# Shaping a nanobody against the ribonuclease P protein

A phenylalanine stands on one of the strands at this site, an aromatic ring among serines, valines and lysine-rich loops. It belongs to the target, the protein component of ribonuclease P from Pseudomonadota. The binder is a nanobody, numbered sequentially along its chain. Every structure and binding verdict here is a computed prediction, untested by experiment.

Target sequence: MVISKKIYHSSYSSIFFDDDSPDLKLKIVVKKKDYSLAVQRNKIKRWIREIFNKNLLNNGYVVVVRSGFLETGFKNISSDFQTALDNFVKGR

Starting nanobody: QVQLQESGGGLVQAGGSLRLSCAASGYTGIIDLMGWYRQAPGKEREFVAAIWDFGLTIYADSVKGRFTISRDNAKNTVYLQMNSLKPEDTAVYYCAAGDLDPDDMDYWGQGTQVTVSS

The starting design, which has no reliably modelled binding position, is the first running best. Each round mutates the running best and is compared with it.

## The binder's CDR loops

Problem 1. Rate Y27K with D103N as a change to binding.

Solution. Harmful, by prediction. These CDR1 and CDR3 mutations add positive charge and remove negative charge, which may suit a basic target poorly. Neither design docks convincingly, so the start stays.

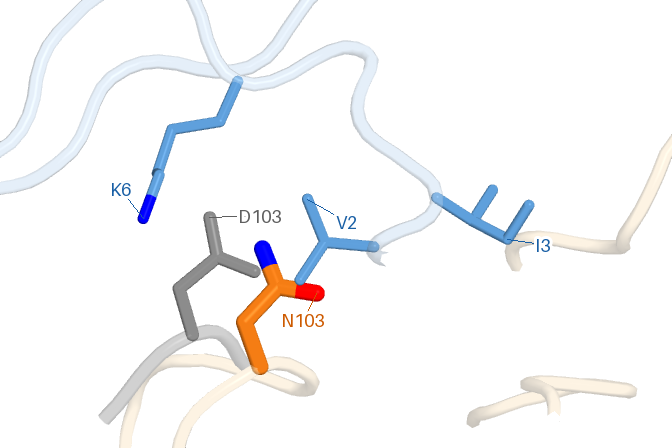
D103N near target Val2, Ile3 and Lys6, with the old side chain gray, the new one orange and target residues blue. Dashes in these pictures mark polar contacts in a single prediction; the text follows the consensus of the predictions, so the two can differ.

Problem 2. Should F54I with Y59N be avoided?

Solution. Yes, predicted binding drops. CDR2 gives up two aromatic rings, but without a dependable complex, no contact explains the result.

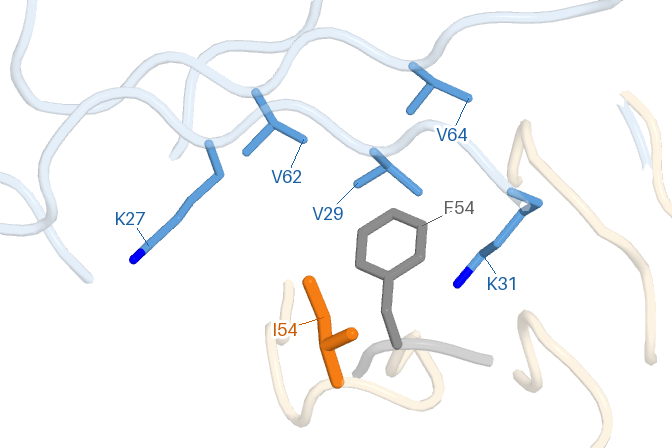
F54I near target Lys27, Val29, Val62 and Val64.

Problem 3. Would I regret ordering Y59D with D101E?

Solution. Probably; modelled binding gets worse. CDR2 gains an acid and a CDR3 acid grows longer. The placement remains uncertain, leaving the cause unclear.

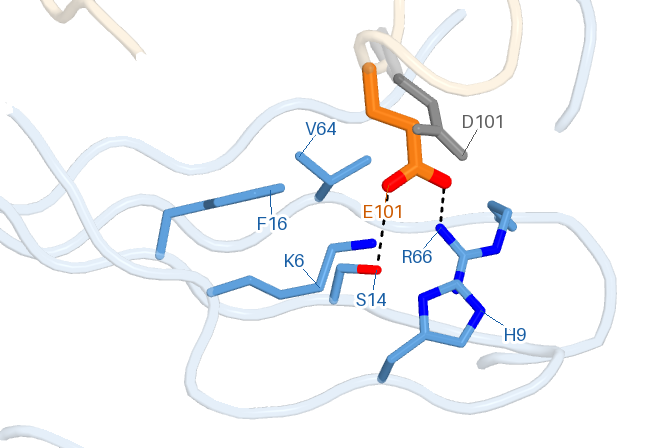
D101E near target Lys6, His9 and Ser14, with the old binder laid onto the new pose.

Problem 4. Rate D99N as a change to binding.

Solution. Beneficial, by prediction, and it becomes the running best. A credible complex appears, with Asn99 of CDR3 against target Arg66. The amide keeps aspartate's size without its charge, though this contact does not explain why neutrality helps beside an arginine.

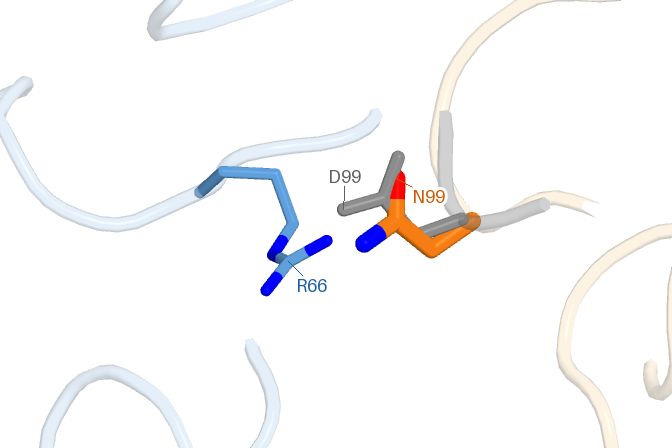
D99N beside target Arg66.

## CDR3, CDR1 and the target's basic residues

Problem 5. Should L100F with P102Y be avoided?

Solution. Yes, predicted binding drops sharply. In the running best, CDR3's Leu100 lies against target His9, Ser13, Ser14, Val64 and Arg66, and Pro102 meets target Phe16. With both enlarged, the model cannot place the binder reliably. Losing proline's rigidity may matter, but neither mutation is isolated.

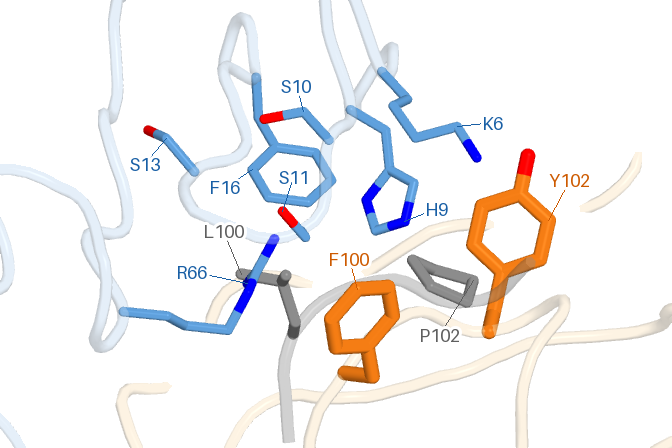
L100F and P102Y near target His9, Ser13, Phe16 and Arg66.

Problem 6. Would I regret ordering L100A with D101N?

Solution. Probably; modelled binding gets much worse. Alanine offers less packing surface than Leu100. Binder Asp101 forms a salt bridge with target Lys6, hydrogen-bonds to Ser14 and rests against His9, and asparagine cannot supply its charge. Either loss might explain why the docking becomes uncertain.

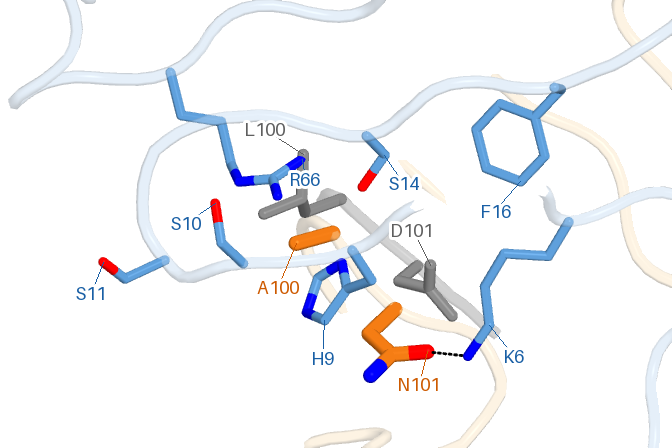
L100A and D101N near target Lys6, His9, Ser14 and Arg66.

Problem 7. Rate D32E with I58V as a change to binding.

Solution. Very harmful, by prediction. Asp32 of CDR1 pairs with target Lys31 and Lys33, while Ile58 of CDR2 lies on target Lys5 and Phe16. Lengthening the acid and shortening the hydrophobic side chain look conservative, yet together they leave no trustworthy complex.

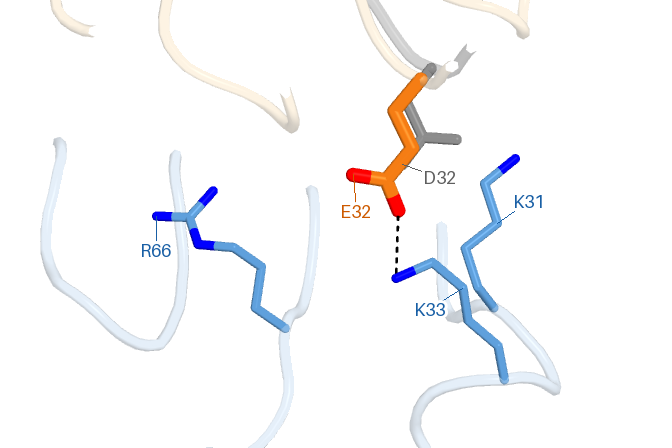
D32E near target Lys31, Lys33 and Arg66.

Problem 8. Should D32L with D101V be avoided?

Solution. Yes, predicted binding falls steeply. These hydrophobic side chains cannot make the salt bridges to target Lys31, Lys33 and Lys6, or Asp101's hydrogen bond to Ser14. No clear binding position survives, and the blame cannot be divided.

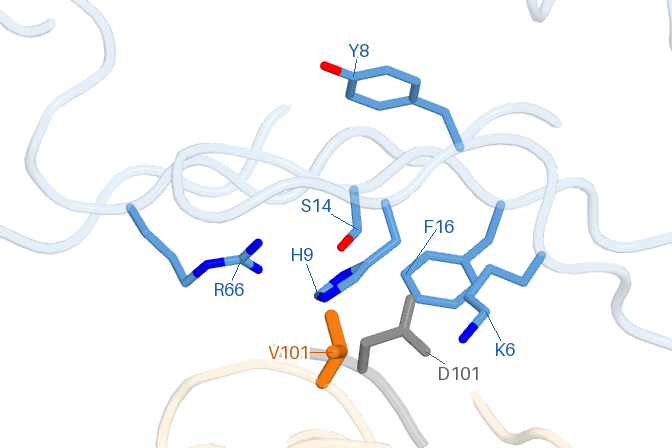
D101V near target Lys6, His9 and Ser14.

Problem 9. Would I regret ordering D101N with P102M?

Solution. Probably; modelled binding gets far worse. The binder loses the charge facing target Lys6 and trades the proline on target Phe16 for flexible methionine. A looser, less anchored CDR3 could explain why it no longer docks convincingly.

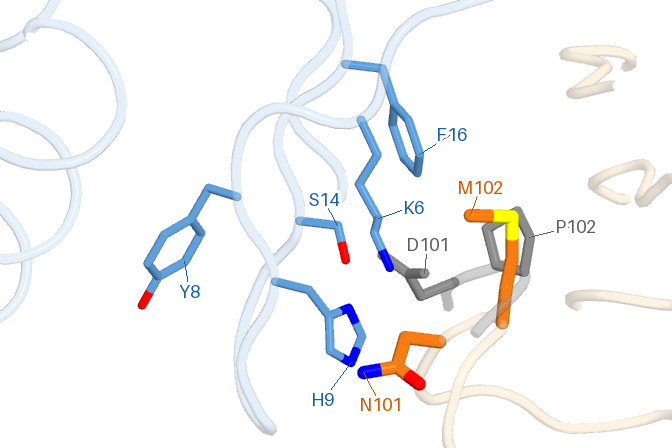
D101N and P102M near target Lys6, His9 and Phe16.

Problem 10. Rate D32F with L100F as a change to binding.

Solution. Strongly beneficial, by prediction, and both mutations join the running best. Phe32 exchanges aspartate's salt bridges for packing against target Val29, Lys31 and Val64. Phe100 meets the same target residues as leucine, with a broader surface. Both rings plausibly cover the valines and neighbouring side chains more fully.

Elsewhere, the backbone of binder Asn99 now hydrogen-bonds to Lys31, and binder Asp104 pairs with Arg66. Lost are the binder's Asp53 bridge to Lys31, its Asn99 contact with Arg66 and its Pro102 contact with Phe16. Since L100F also appears in round 5, its companion mutation evidently matters.

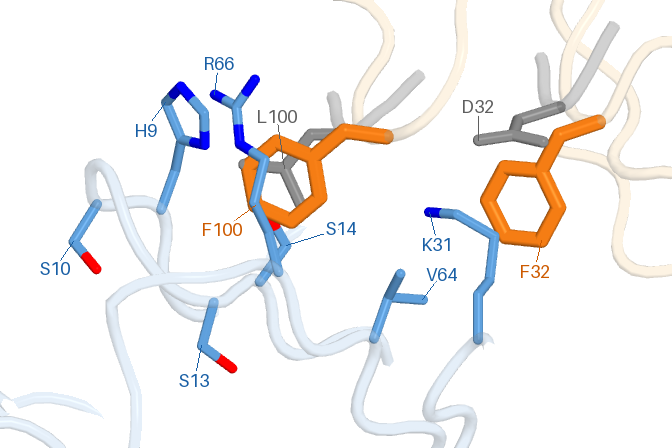
L100F and D32F near target His9, Lys31, Val64 and Arg66.

## The strand face around target Phe16 and Val64

Problem 11. Should W52Y with I58L be avoided?

Solution. No, predicted binding improves, and both are carried forward. In CDR2, Tyr52 keeps tryptophan's contact with target Phe16 and also reaches Val64. Leu58 lies on target Ile3, Lys5 and Phe16, as isoleucine does. Binder framework Lys64 also stops crowding the like-charged target Lys5. A closer hydrophobic fit is plausible, but the credit belongs to the pair.

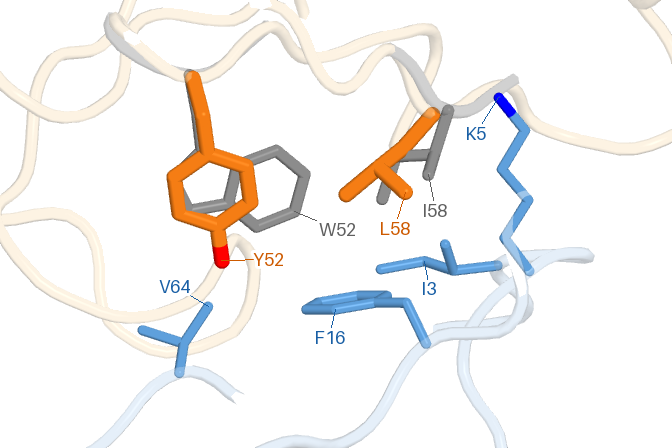
I58L and W52Y near target Ile3, Lys5, Phe16 and Val64.

Problem 12. Would I regret ordering F100L?

Solution. Probably; modelled binding gets much worse. In the running best, Phe100 nestles among target His9, Tyr12, Ser13, Val64 and Arg66. Restoring leucine alone leaves no dependable complex. Leucine supports one in round 4, so the ring's value is established only in the present design.

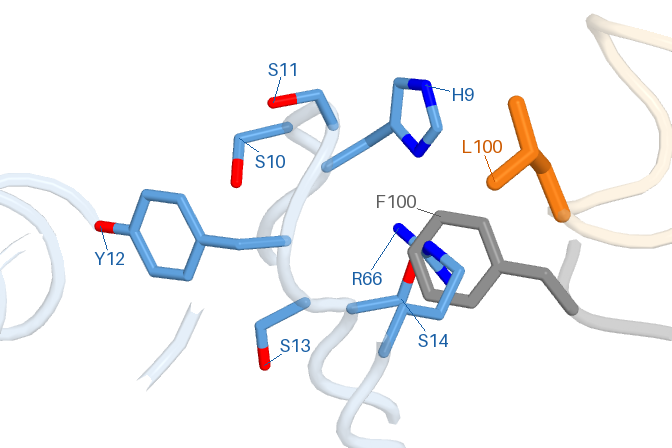
F100L near target His9, Tyr12, Ser13 and Arg66.

Problem 13. Rate F32D with F100G as a change to binding.

Solution. Very harmful, by prediction. Asp32 regains its bridges to target Lys31 and Lys33, and binder Asp53 pairs with Lys31 again. However, the Phe32 packing is gone, and Gly100 only grazes target Ser14, Phe16 and Arg66. Binder Tyr52, Leu56 and Lys64 also let go of target Val64, Val62 and Asp19, respectively. The recovered salt bridges apparently cannot repay these losses.

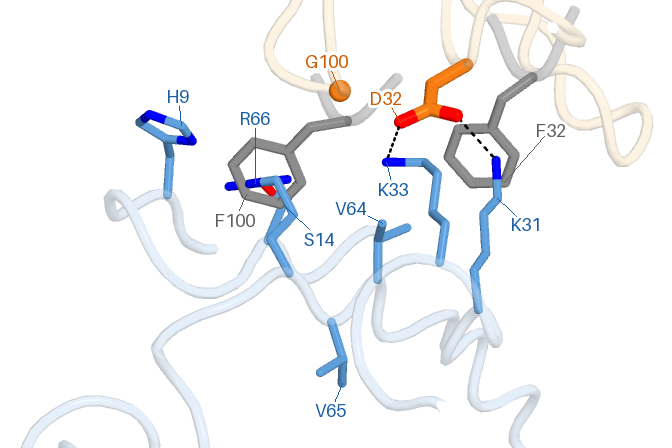
F100G and F32D near target His9, Lys31, Lys33 and Arg66.

## CDR2 and the target's N-terminal loop

Problem 14. Should Y52I with L58Q be avoided?

Solution. Yes, predicted binding drops a long way. Binder Tyr52 and Leu58 both cover target Phe16. Removing the ring from one and making the other polar probably weakens that shared patch, and the binder's placement becomes unreliable.

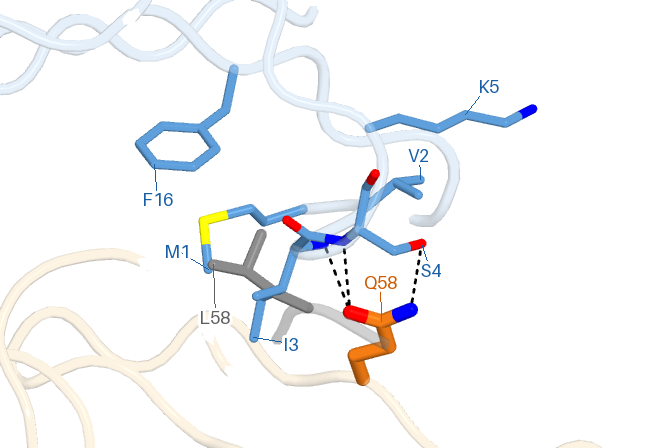
L58Q near target Ile3, Lys5 and Phe16.

Problem 15. Would I regret ordering F54R with T57W?

Solution. Probably; modelled binding gets far worse, with no credible complex. Binder Phe54 lies across target Lys27, Val29, Val62 and Val64, where arginine would bring positive charge to valines and a lysine. Binder Thr57 hydrogen-bonds to target Lys5 through its backbone, which bulky tryptophan might displace. Either could be responsible.

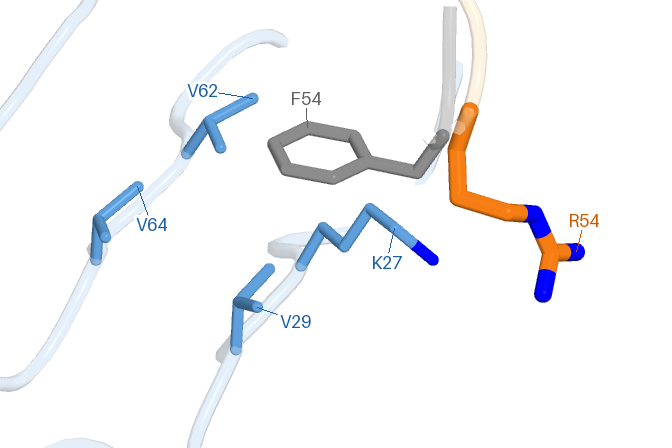
F54R near target Lys27, Val29, Val62 and Val64, with the variant laid onto the earlier design's pose.

Problem 16. Rate L58M with D101N as a change to binding.

Solution. Very harmful, by prediction, although the binder still docks. Met58 keeps target Ile3 and Phe16 but loses Lys5. Asn101 retains the hydrogen bonds to target His9 and Ser14 but loses the Lys6 salt bridge. Binder Tyr52 also leaves target Val64. The missing charge is a reasonable suspect, though it is not tested alone.

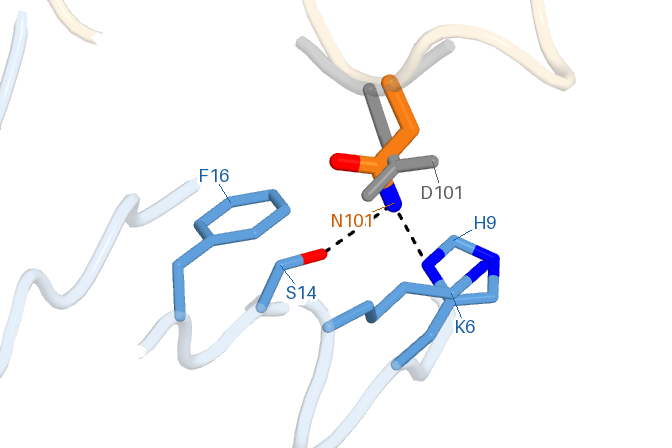
D101N near target Lys6, His9 and Ser14.

Problem 17. Should L58R be avoided?

Solution. Yes, predicted binding falls sharply, and the docking turns uncertain. This single mutation replaces the leucine on target Ile3, Lys5 and Phe16 with a long cation. It probably fits the hydrophobic surface poorly and repels Lys5.

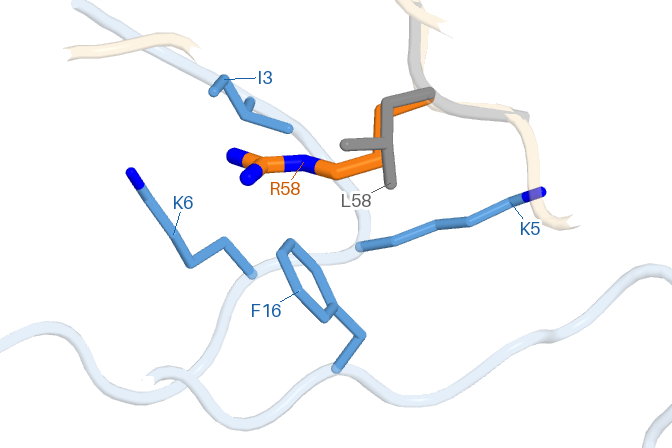
L58R near target Ile3, Lys5 and Phe16, with the variant laid onto the earlier design's pose.

## CDR3 between target His9 and Arg66

Problem 18. Would I regret ordering N99W with F100S?

Solution. Probably; modelled binding gets much worse, with no settled position. Tryptophan may disturb the backbone hydrogen bond from binder Asn99 to target Lys31, while small, polar serine cannot replace Phe100's packing. Their effects cannot be separated.

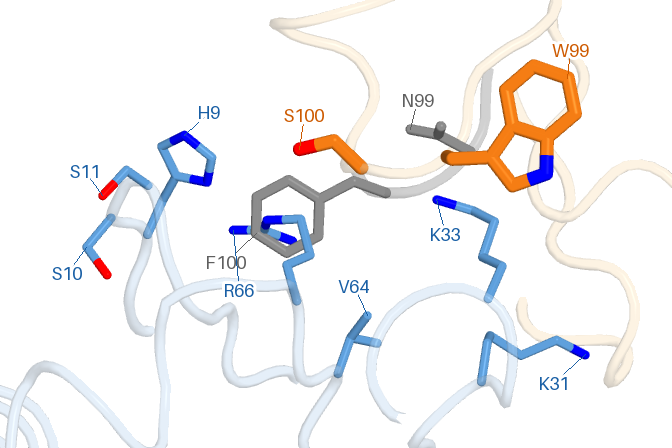
F100S and N99W near target His9, Lys31, Val64 and Arg66.

Problem 19. Rate F100G as a change to binding.

Solution. Very harmful, by prediction. Gly100 only brushes target Val64 and Arg66. Binder Asp53 regains target Lys31, but the hydrogen bonds from binder Asn99 to Lys31 and from binder Asp101 to His9 disappear. The ring thus seems both to pack and to hold its neighbours in place. The contacts do not explain why glycine keeps a defined complex when leucine does not.

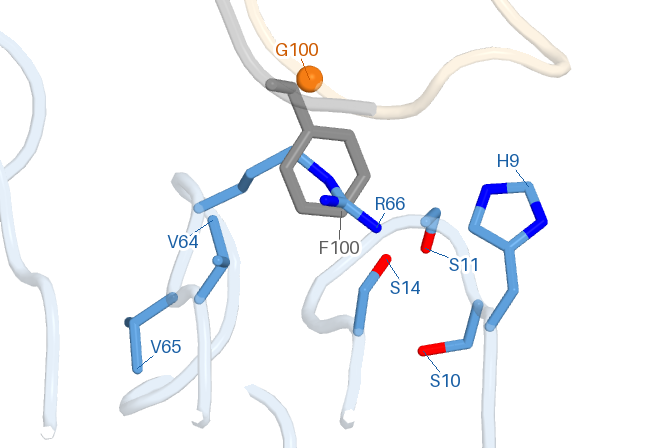
F100G near target His9, Ser14, Val64 and Arg66.

## The whole interface

The best design overall comes from round 11 and carries D32F, W52Y, I58L, D99N and L100F. Its interface is confidently modelled, and its predicted binding is far better than the start's.

Final nanobody: QVQLQESGGGLVQAGGSLRLSCAASGYTGIIFLMGWYRQAPGKEREFVAAIYDFGLTLYADSVKGRFTISRDNAKNTVYLQMNSLKPEDTAVYYCAAGNFDPDDMDYWGQGTQVTVSS

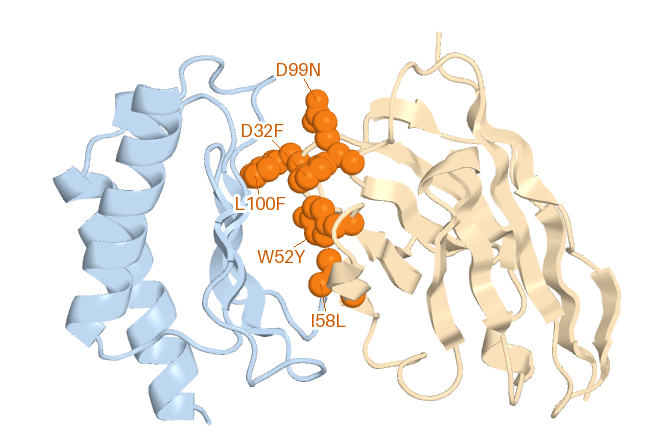
The final complex, with the target pale blue, the binder pale orange and side chains that differ from the start as orange spheres.

The predictions favor hydrophobic cover over the target's strands. Binder Phe100, between target His9, Val64 and Arg66, has the clearest support, since leucine and glycine each fall far short. Binder Phe32, Tyr52 and Phe54 lay rings over the target's valines and Phe16, though none is tested alone. Leu58 suits the patch of target Ile3, Lys5 and Phe16. The unvaried binder Leu56 adds packing on Phe16 and Val62, while framework Tyr37 and Phe47 meet the target's N-terminus.

Around that core, the modelled interface pairs binder Asp101 and Asp103 with target Lys6, and Asp104 with Arg66. It favors neutral asparagine over aspartate at binder position 99, and backbone hydrogen bonds from Asn99 and Thr57 reach target Lys31 and Lys5.

The predictions argue against shrinking position 100 or placing arginine at 58. With less certainty, because the mutations come in pairs, they also discourage arginine at 54, neutralizing Asp101, replacing Pro102 and giving up aromatic packing for extra salt bridges.